Redesigning a minibinder against a Flavobacteriaceae DUF1573 protein

The starting design was a 65-residue minibinder that laid two helices against a DUF1573 domain-containing protein from Flavobacteriaceae. All structures and binding outcomes here were computer predictions, not measurements.

Target sequence: MKLKYILVSSLLLAFVFSMAQDKGSLVFDNTVCNYGTLKYGEYAECEFNFTNNGKSDLLINSVKSNSRSLTFKLTDSLILKNQKGKLIVIYDTNDEGPIRKTITIFSDGEPSVYTLSLKGRVLPKP

Starting binder sequence: LPFYNFYQRFLKEFEQLQNALEDAADDDEDDEEAVEEVYEEFFKHQTKKMYRMILEHIYNKYFLQ

This is the structural model for those sequences.
Amino acid sequence: MKLKYILVSSLLLAFVFSMAQDKGSLVFDNTVCNYGTLKYGEYAECEFNFTNNGKSDLLINSVKSNSRSLTFKLTDSLILKNQKGKLIVIYDTNDEGPIRKTITIFSDGEPSVYTLSLKGRVLPKP
Amino acid sequence: LPFYNFYQRFLKEFEQLQNALEDAADDDEDDEEAVEEVYEEFFKHQTKKMYRMILEHIYNKYFLQ
């Protein structure tokens, strides 16, 4: 019996099992964060709290935005079943004017694509 | 079947993403590259899901009958 056929079959089986697993599910306490009115240059952060309320552990693959004025901090990218997590979003207040931005979270959960909203405004430079 | 359902779900998810991005502020010329990166990540993400679905289908057809 050839060992490489056993190895290939085992790898295919492991791959299919990883695809067929029960999925995690992110449930957010809030999907909109409003910074309010910010002064130019002021430190500004918003917080999105979530729970993996699904049937399995969940991996957050990436976080993207339609704006380059954001910095993201995740407490963890791997969220165990029933574990809580936090996404902190720091806005660059040297970018004056209205804040109306979208954050897109990609994960291996269901749903696997999730969107959040940021609102607010930054006053003009004094 | 599963491929049709994937396609329908893909269309719904794409429409939802477009709507979310269109609800952003009107003055986003500076962010055009960022928006492009969101769409690139979306299609990359969906392509990975599709490959996983195809492999699962093949395995089920030939190994679990």

Binder helix 1 and the following loop hydrogen-bonded to the target strand at R100 and T102, while binder R9 paired with target E110. Helix 2 began with acidic residues facing target K101 and R68, crossed target F106 and V113, and ended against the target helix bearing L13 through M19.

The variant E33→K/A34→W/L55→A, all in helix 2, was predicted to bind much worse than the start. Reversing the charge at 33 removed a salt bridge to target R68, and binder E37 lost its bridge too. Tryptophan reached target K64 and T102, while alanine at 55 gave up target M19. No single change could be blamed.

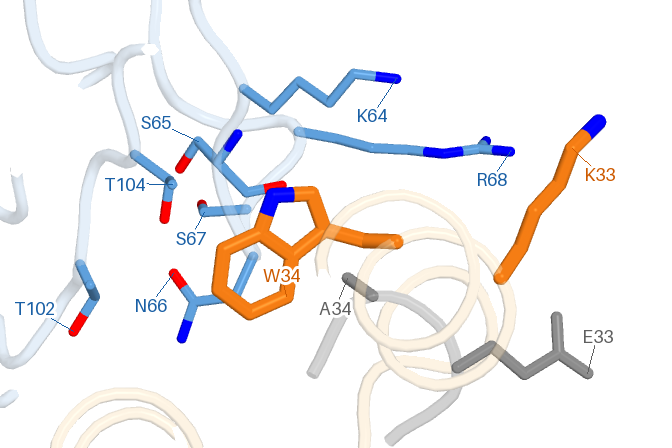
A34→W and E33→K near target N66, S67 and R68, with old side chains gray, new ones orange and target residues blue. Each close-up shows one of several predicted models, with close polar atoms joined by dashes; the discussion ignores those that don't recur across predictions.

With A24→E/F42→L/L55→S, predicted binding was weaker. Glutamate at the end of helix 1 lay against target R100, but leucine at 42 lost target V113, and serine at 55 only grazed target F15. Lost hydrophobic contact may have outweighed the binder loop's new contacts with target P98.

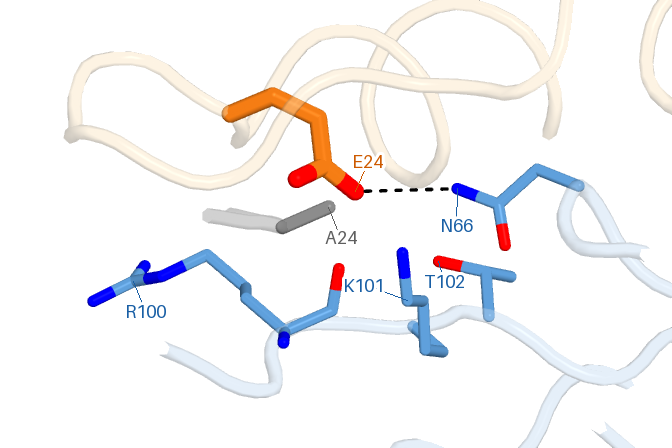
A24→E beside target N66, R100, K101 and T102.

A25→D/A34→Q left predicted binding about the same. Aspartate in the loop lost the backbone hydrogen bond to target R100, and binder E37 lost its salt bridge. In possible compensation, glutamine reached target R68 and binder D31 gained hydrogen bonds to that target loop.

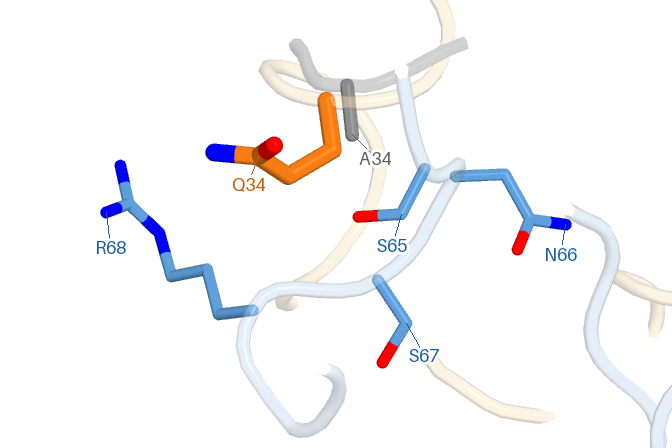
A34→Q beside target S65 through R68.

L17→F/A24→S, in helix 1, was also predicted to bind about as well as the start. Phenylalanine rested on target T104, and serine hydrogen-bonded to target N66 and T102, which alanine had only brushed. These added contacts brought no clear benefit.

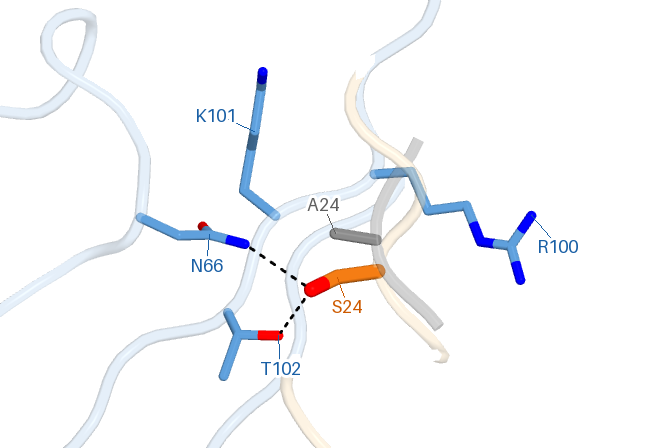
A24→S among target N66, R100, K101 and T102.

E37→Y/V38→Y/L55→I was predicted to destabilize the complex greatly, and the binder could not be placed reliably. Binder V38 had sat against target K64 and S65, where tyrosine may have been too bulky, though the other changes could have contributed.

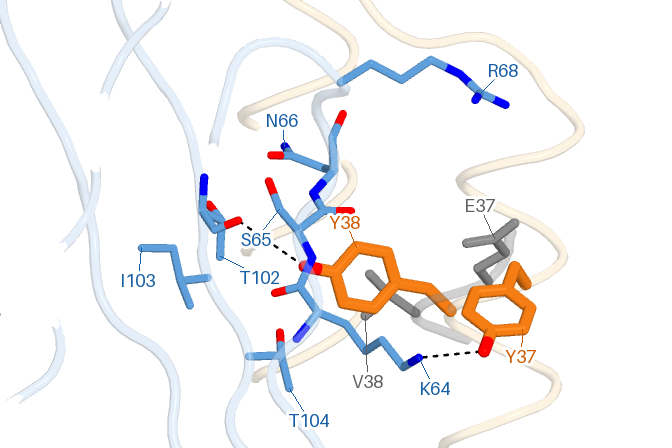
V38→Y and E37→Y with target K64, S65 and R68.

R9→Y/E37→P was predicted to bind worse. The salt bridges to target E110 and R68 both disappeared. Proline, which lacks a backbone amide hydrogen, may also have disturbed helix 2.

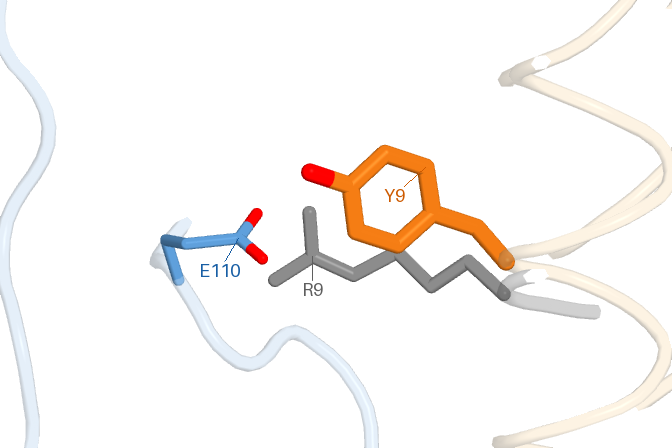
R9→Y near target E110.

Predicted binding was weaker for E37→W/Q46→L. Tryptophan lay against target R68 in place of the salt bridge, and leucine lost glutamine's faint contact with target V113. Both made polar positions hydrophobic, apparently with little to bury them against.

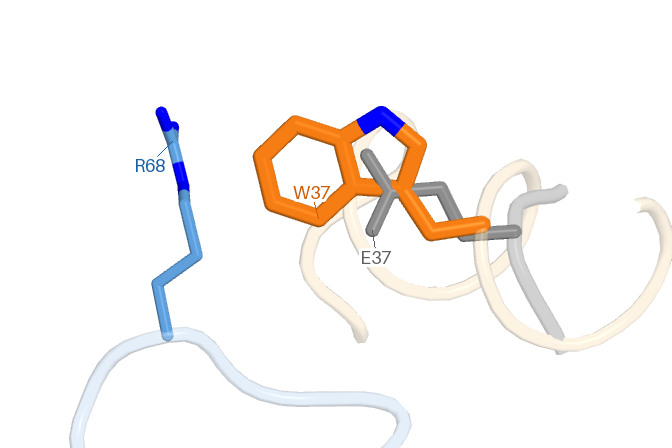
E37→W beside target R68.

V38→Q/E41→D/F42→M gave much weaker predicted binding, with no dependable placement of the binder. The original residues in the middle of helix 2 had covered target K64, S65, F106 and V113, with binder E41 hydrogen-bonding to target S62. A shorter acid flanked by flexible side chains probably fitted this surface poorly.

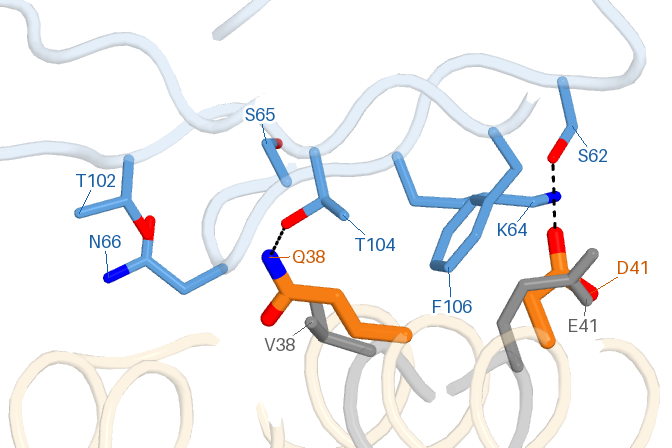
V38→Q and E41→D with target S62, K64, S65 and F106.

F42→R/R52→K was predicted to bind far worse. Arginine at 42 kept target F106 but lost V113, lysine barely reached target M19, and binder A20 and L21 lost contacts. Like leucine earlier, arginine seemed unable to replace the aromatic ring across this hydrophobic patch.

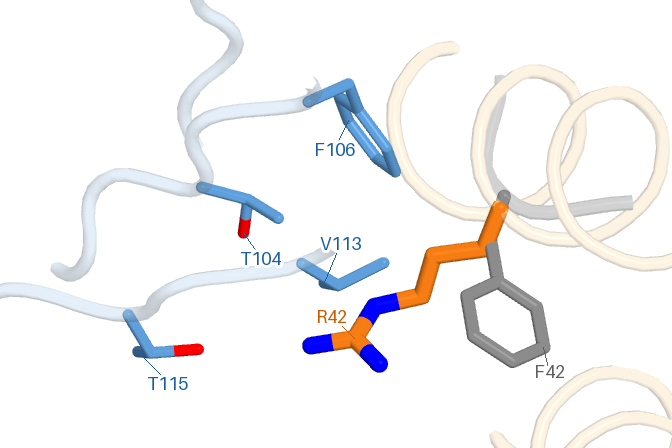
F42→R near target T104, F106, V113 and T115.

R9→S/A24→T/D30→E was predicted to stabilize the complex and replaced the start as the current lead. Threonine hydrogen-bonded to target N66 and T102 and nestled against target R100 and K101, while binder D26 gained a salt bridge to K101. Serine at 9 gave up target E110, and glutamate at 30 only grazed target R68. Serine at 24 had bonded to the same partners without a gain, so threonine's extra methyl group may have mattered, although no variant isolated it.

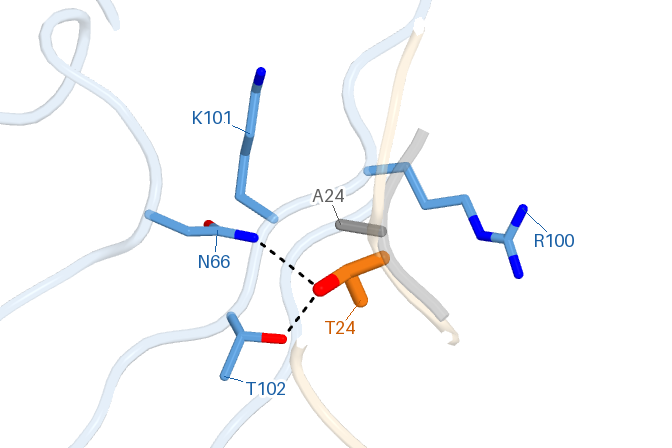
A24→T among target N66, R100, K101 and T102.

Made on this lead, T24→S/V35→S/V38→D was predicted to bind much worse and yielded no trustworthy bound structure. Since serine at 24 had been tolerated before, the likelier cause was replacing the valines next to target S65 and N66 with a small polar residue and a charged one.

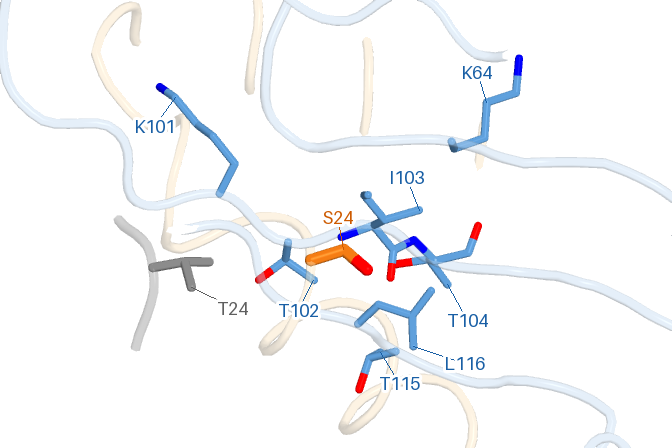
T24→S, overlaid on the earlier design's pose, with target K101, T102 and T104.

E37→N/E56→L made little difference to predicted binding. Asparagine lost the salt bridge to target R68, while leucine, late in helix 2, settled against target A20, which glutamate had only skimmed.

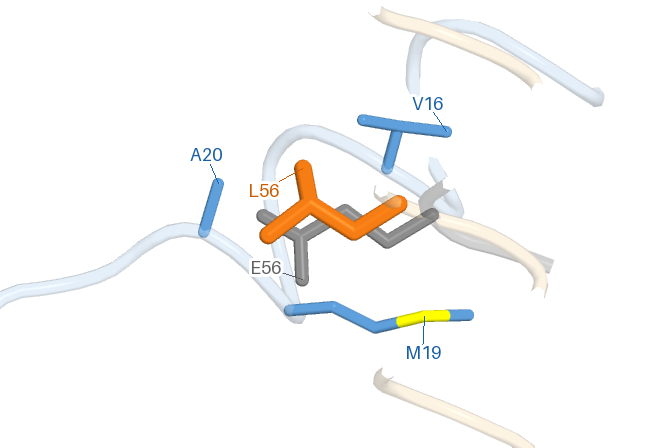
E56→L near target V16, M19 and A20.

E37→D/E56→W was likewise predicted to match the current lead. The shorter acid made no lasting contact with target R68, and tryptophan covered target V16 and A20. Either the bridge from 37 was dispensable, or hydrophobic contact at 56 offset its loss. Neither variant was kept.

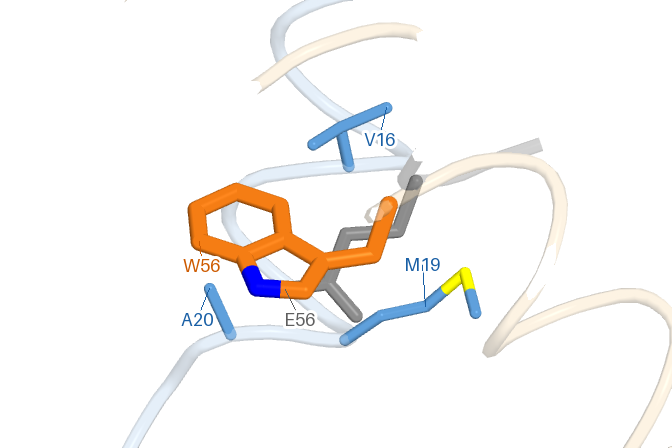
E56→W near target V16, M19 and A20.

A34→G/Y59→F was predicted to destabilize the complex. Glycine lost alanine's snug contact with target N66 and S67 and may have loosened helix 2. Phenylalanine, lacking tyrosine's hydroxyl, kept target V16 but lost L13.

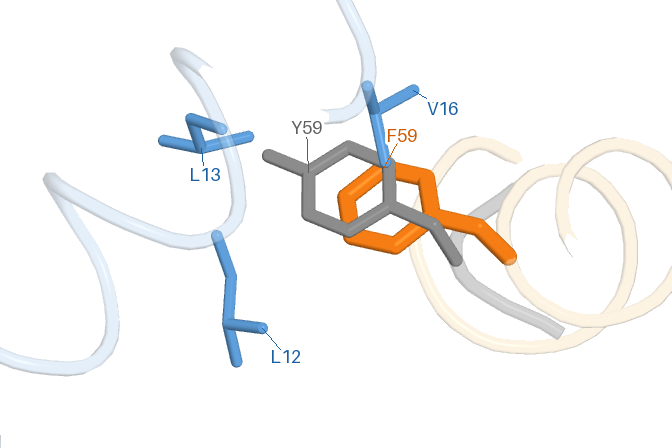
Y59→F beside target L12, L13 and V16.

For L17→A/D28→N/V35→A, predicted binding was weaker. The alanines lost contact with target T104 and most contact with target N66, and binder L21, D23 and T24 also lost interactions. Removing the loop's negative charge near target D95 evidently did not compensate.

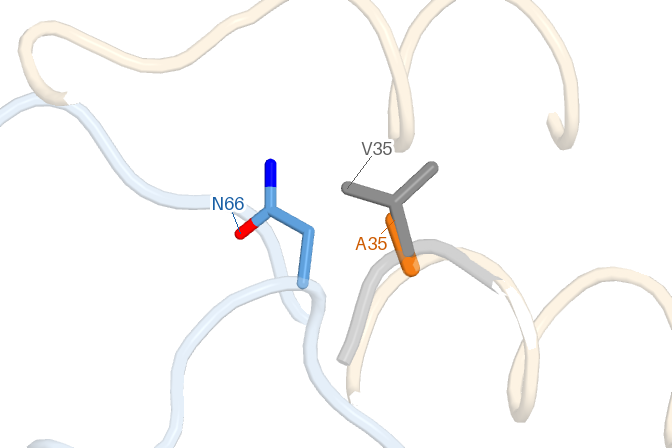
V35→A beside target N66.

Q16→M/Q18→R/V35→T was predicted to bind better and became the current lead. Methionine reached from helix 1 to target V113, adding hydrophobic contact where glutamine had made no steady one. This was the most plausible source of the gain, though unproven: arginine did not engage the target, and threonine touched target N66 less than valine had.

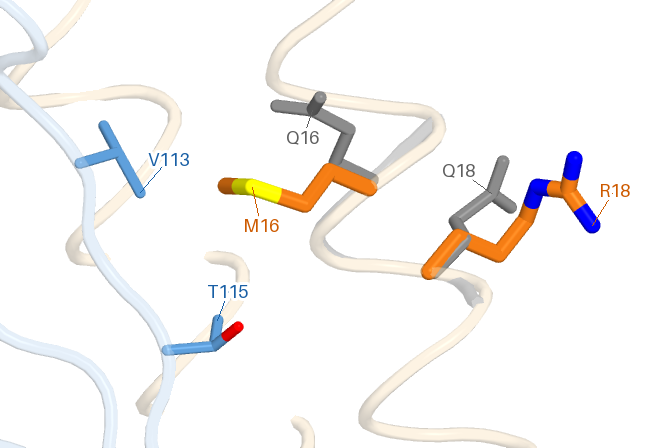
Q16→M and Q18→R with target V113 and T115.

E29→P/K49→R gave stronger predicted binding than that lead and was kept. The contacts did not explain why. Position 29 stayed clear of the target, and arginine remained against target S112 but lost lysine's hydrogen bond. Proline may have steadied the start of helix 2, where it fits more easily than mid-helix.

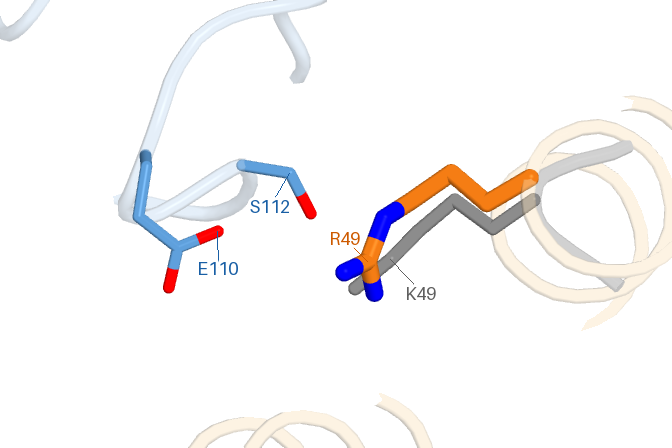
K49→R near target E110 and S112.

That variant was the best overall, carrying R9→S/Q16→M/Q18→R/A24→T/E29→P/D30→E/V35→T/K49→R. It was predicted to bind far better than the start, with a confidently modelled interface.

Final binder sequence: LPFYNFYQSFLKEFEMLRNALEDTADDDPEDEEATEEVYEEFFKHQTKRMYRMILEHIYNKYFLQ

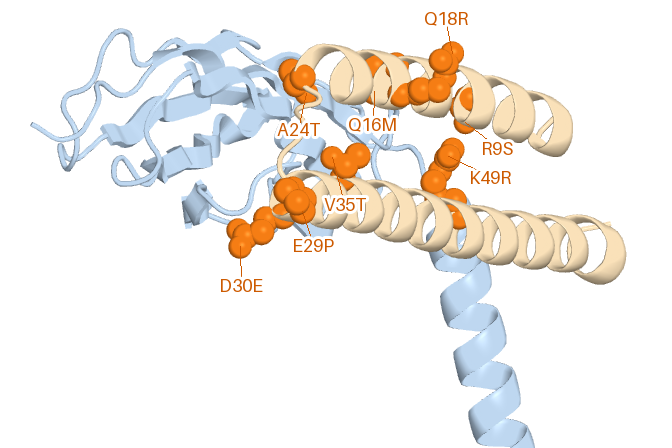
The final complex, with the target pale blue, the binder pale orange and side chains that differ from the start as orange spheres.

Against this target, the predictions favored a helix 1 that hugged the target strand from R100 to T104. Binder A20 and D23 supplied backbone hydrogen bonds, and a threonine at 24 linked target N66 and T102. Sizeable hydrophobic side chains at 16 and 17 met target V113 and T104, while binder E13 hydrogen-bonded to target S112. Acids at 26, 31 and 33 complemented target K101 and R68, whereas the salt bridges from 9 and 37 appeared less essential.

On helix 2, the predictions favored alanine at 34, valine or threonine at 35, valine at 38, glutamate at 41 and phenylalanine at 42, with binder H45 beside target F106 and S112, and binder R52 and Y59 against the target helix. They disfavored variants that replaced binder V38 or F42, shrank 17, 35 or 55, put glycine or tryptophan at 34, or put proline or an aromatic ring at 37. Because every change came in a group, these preferences for single positions remained inferences.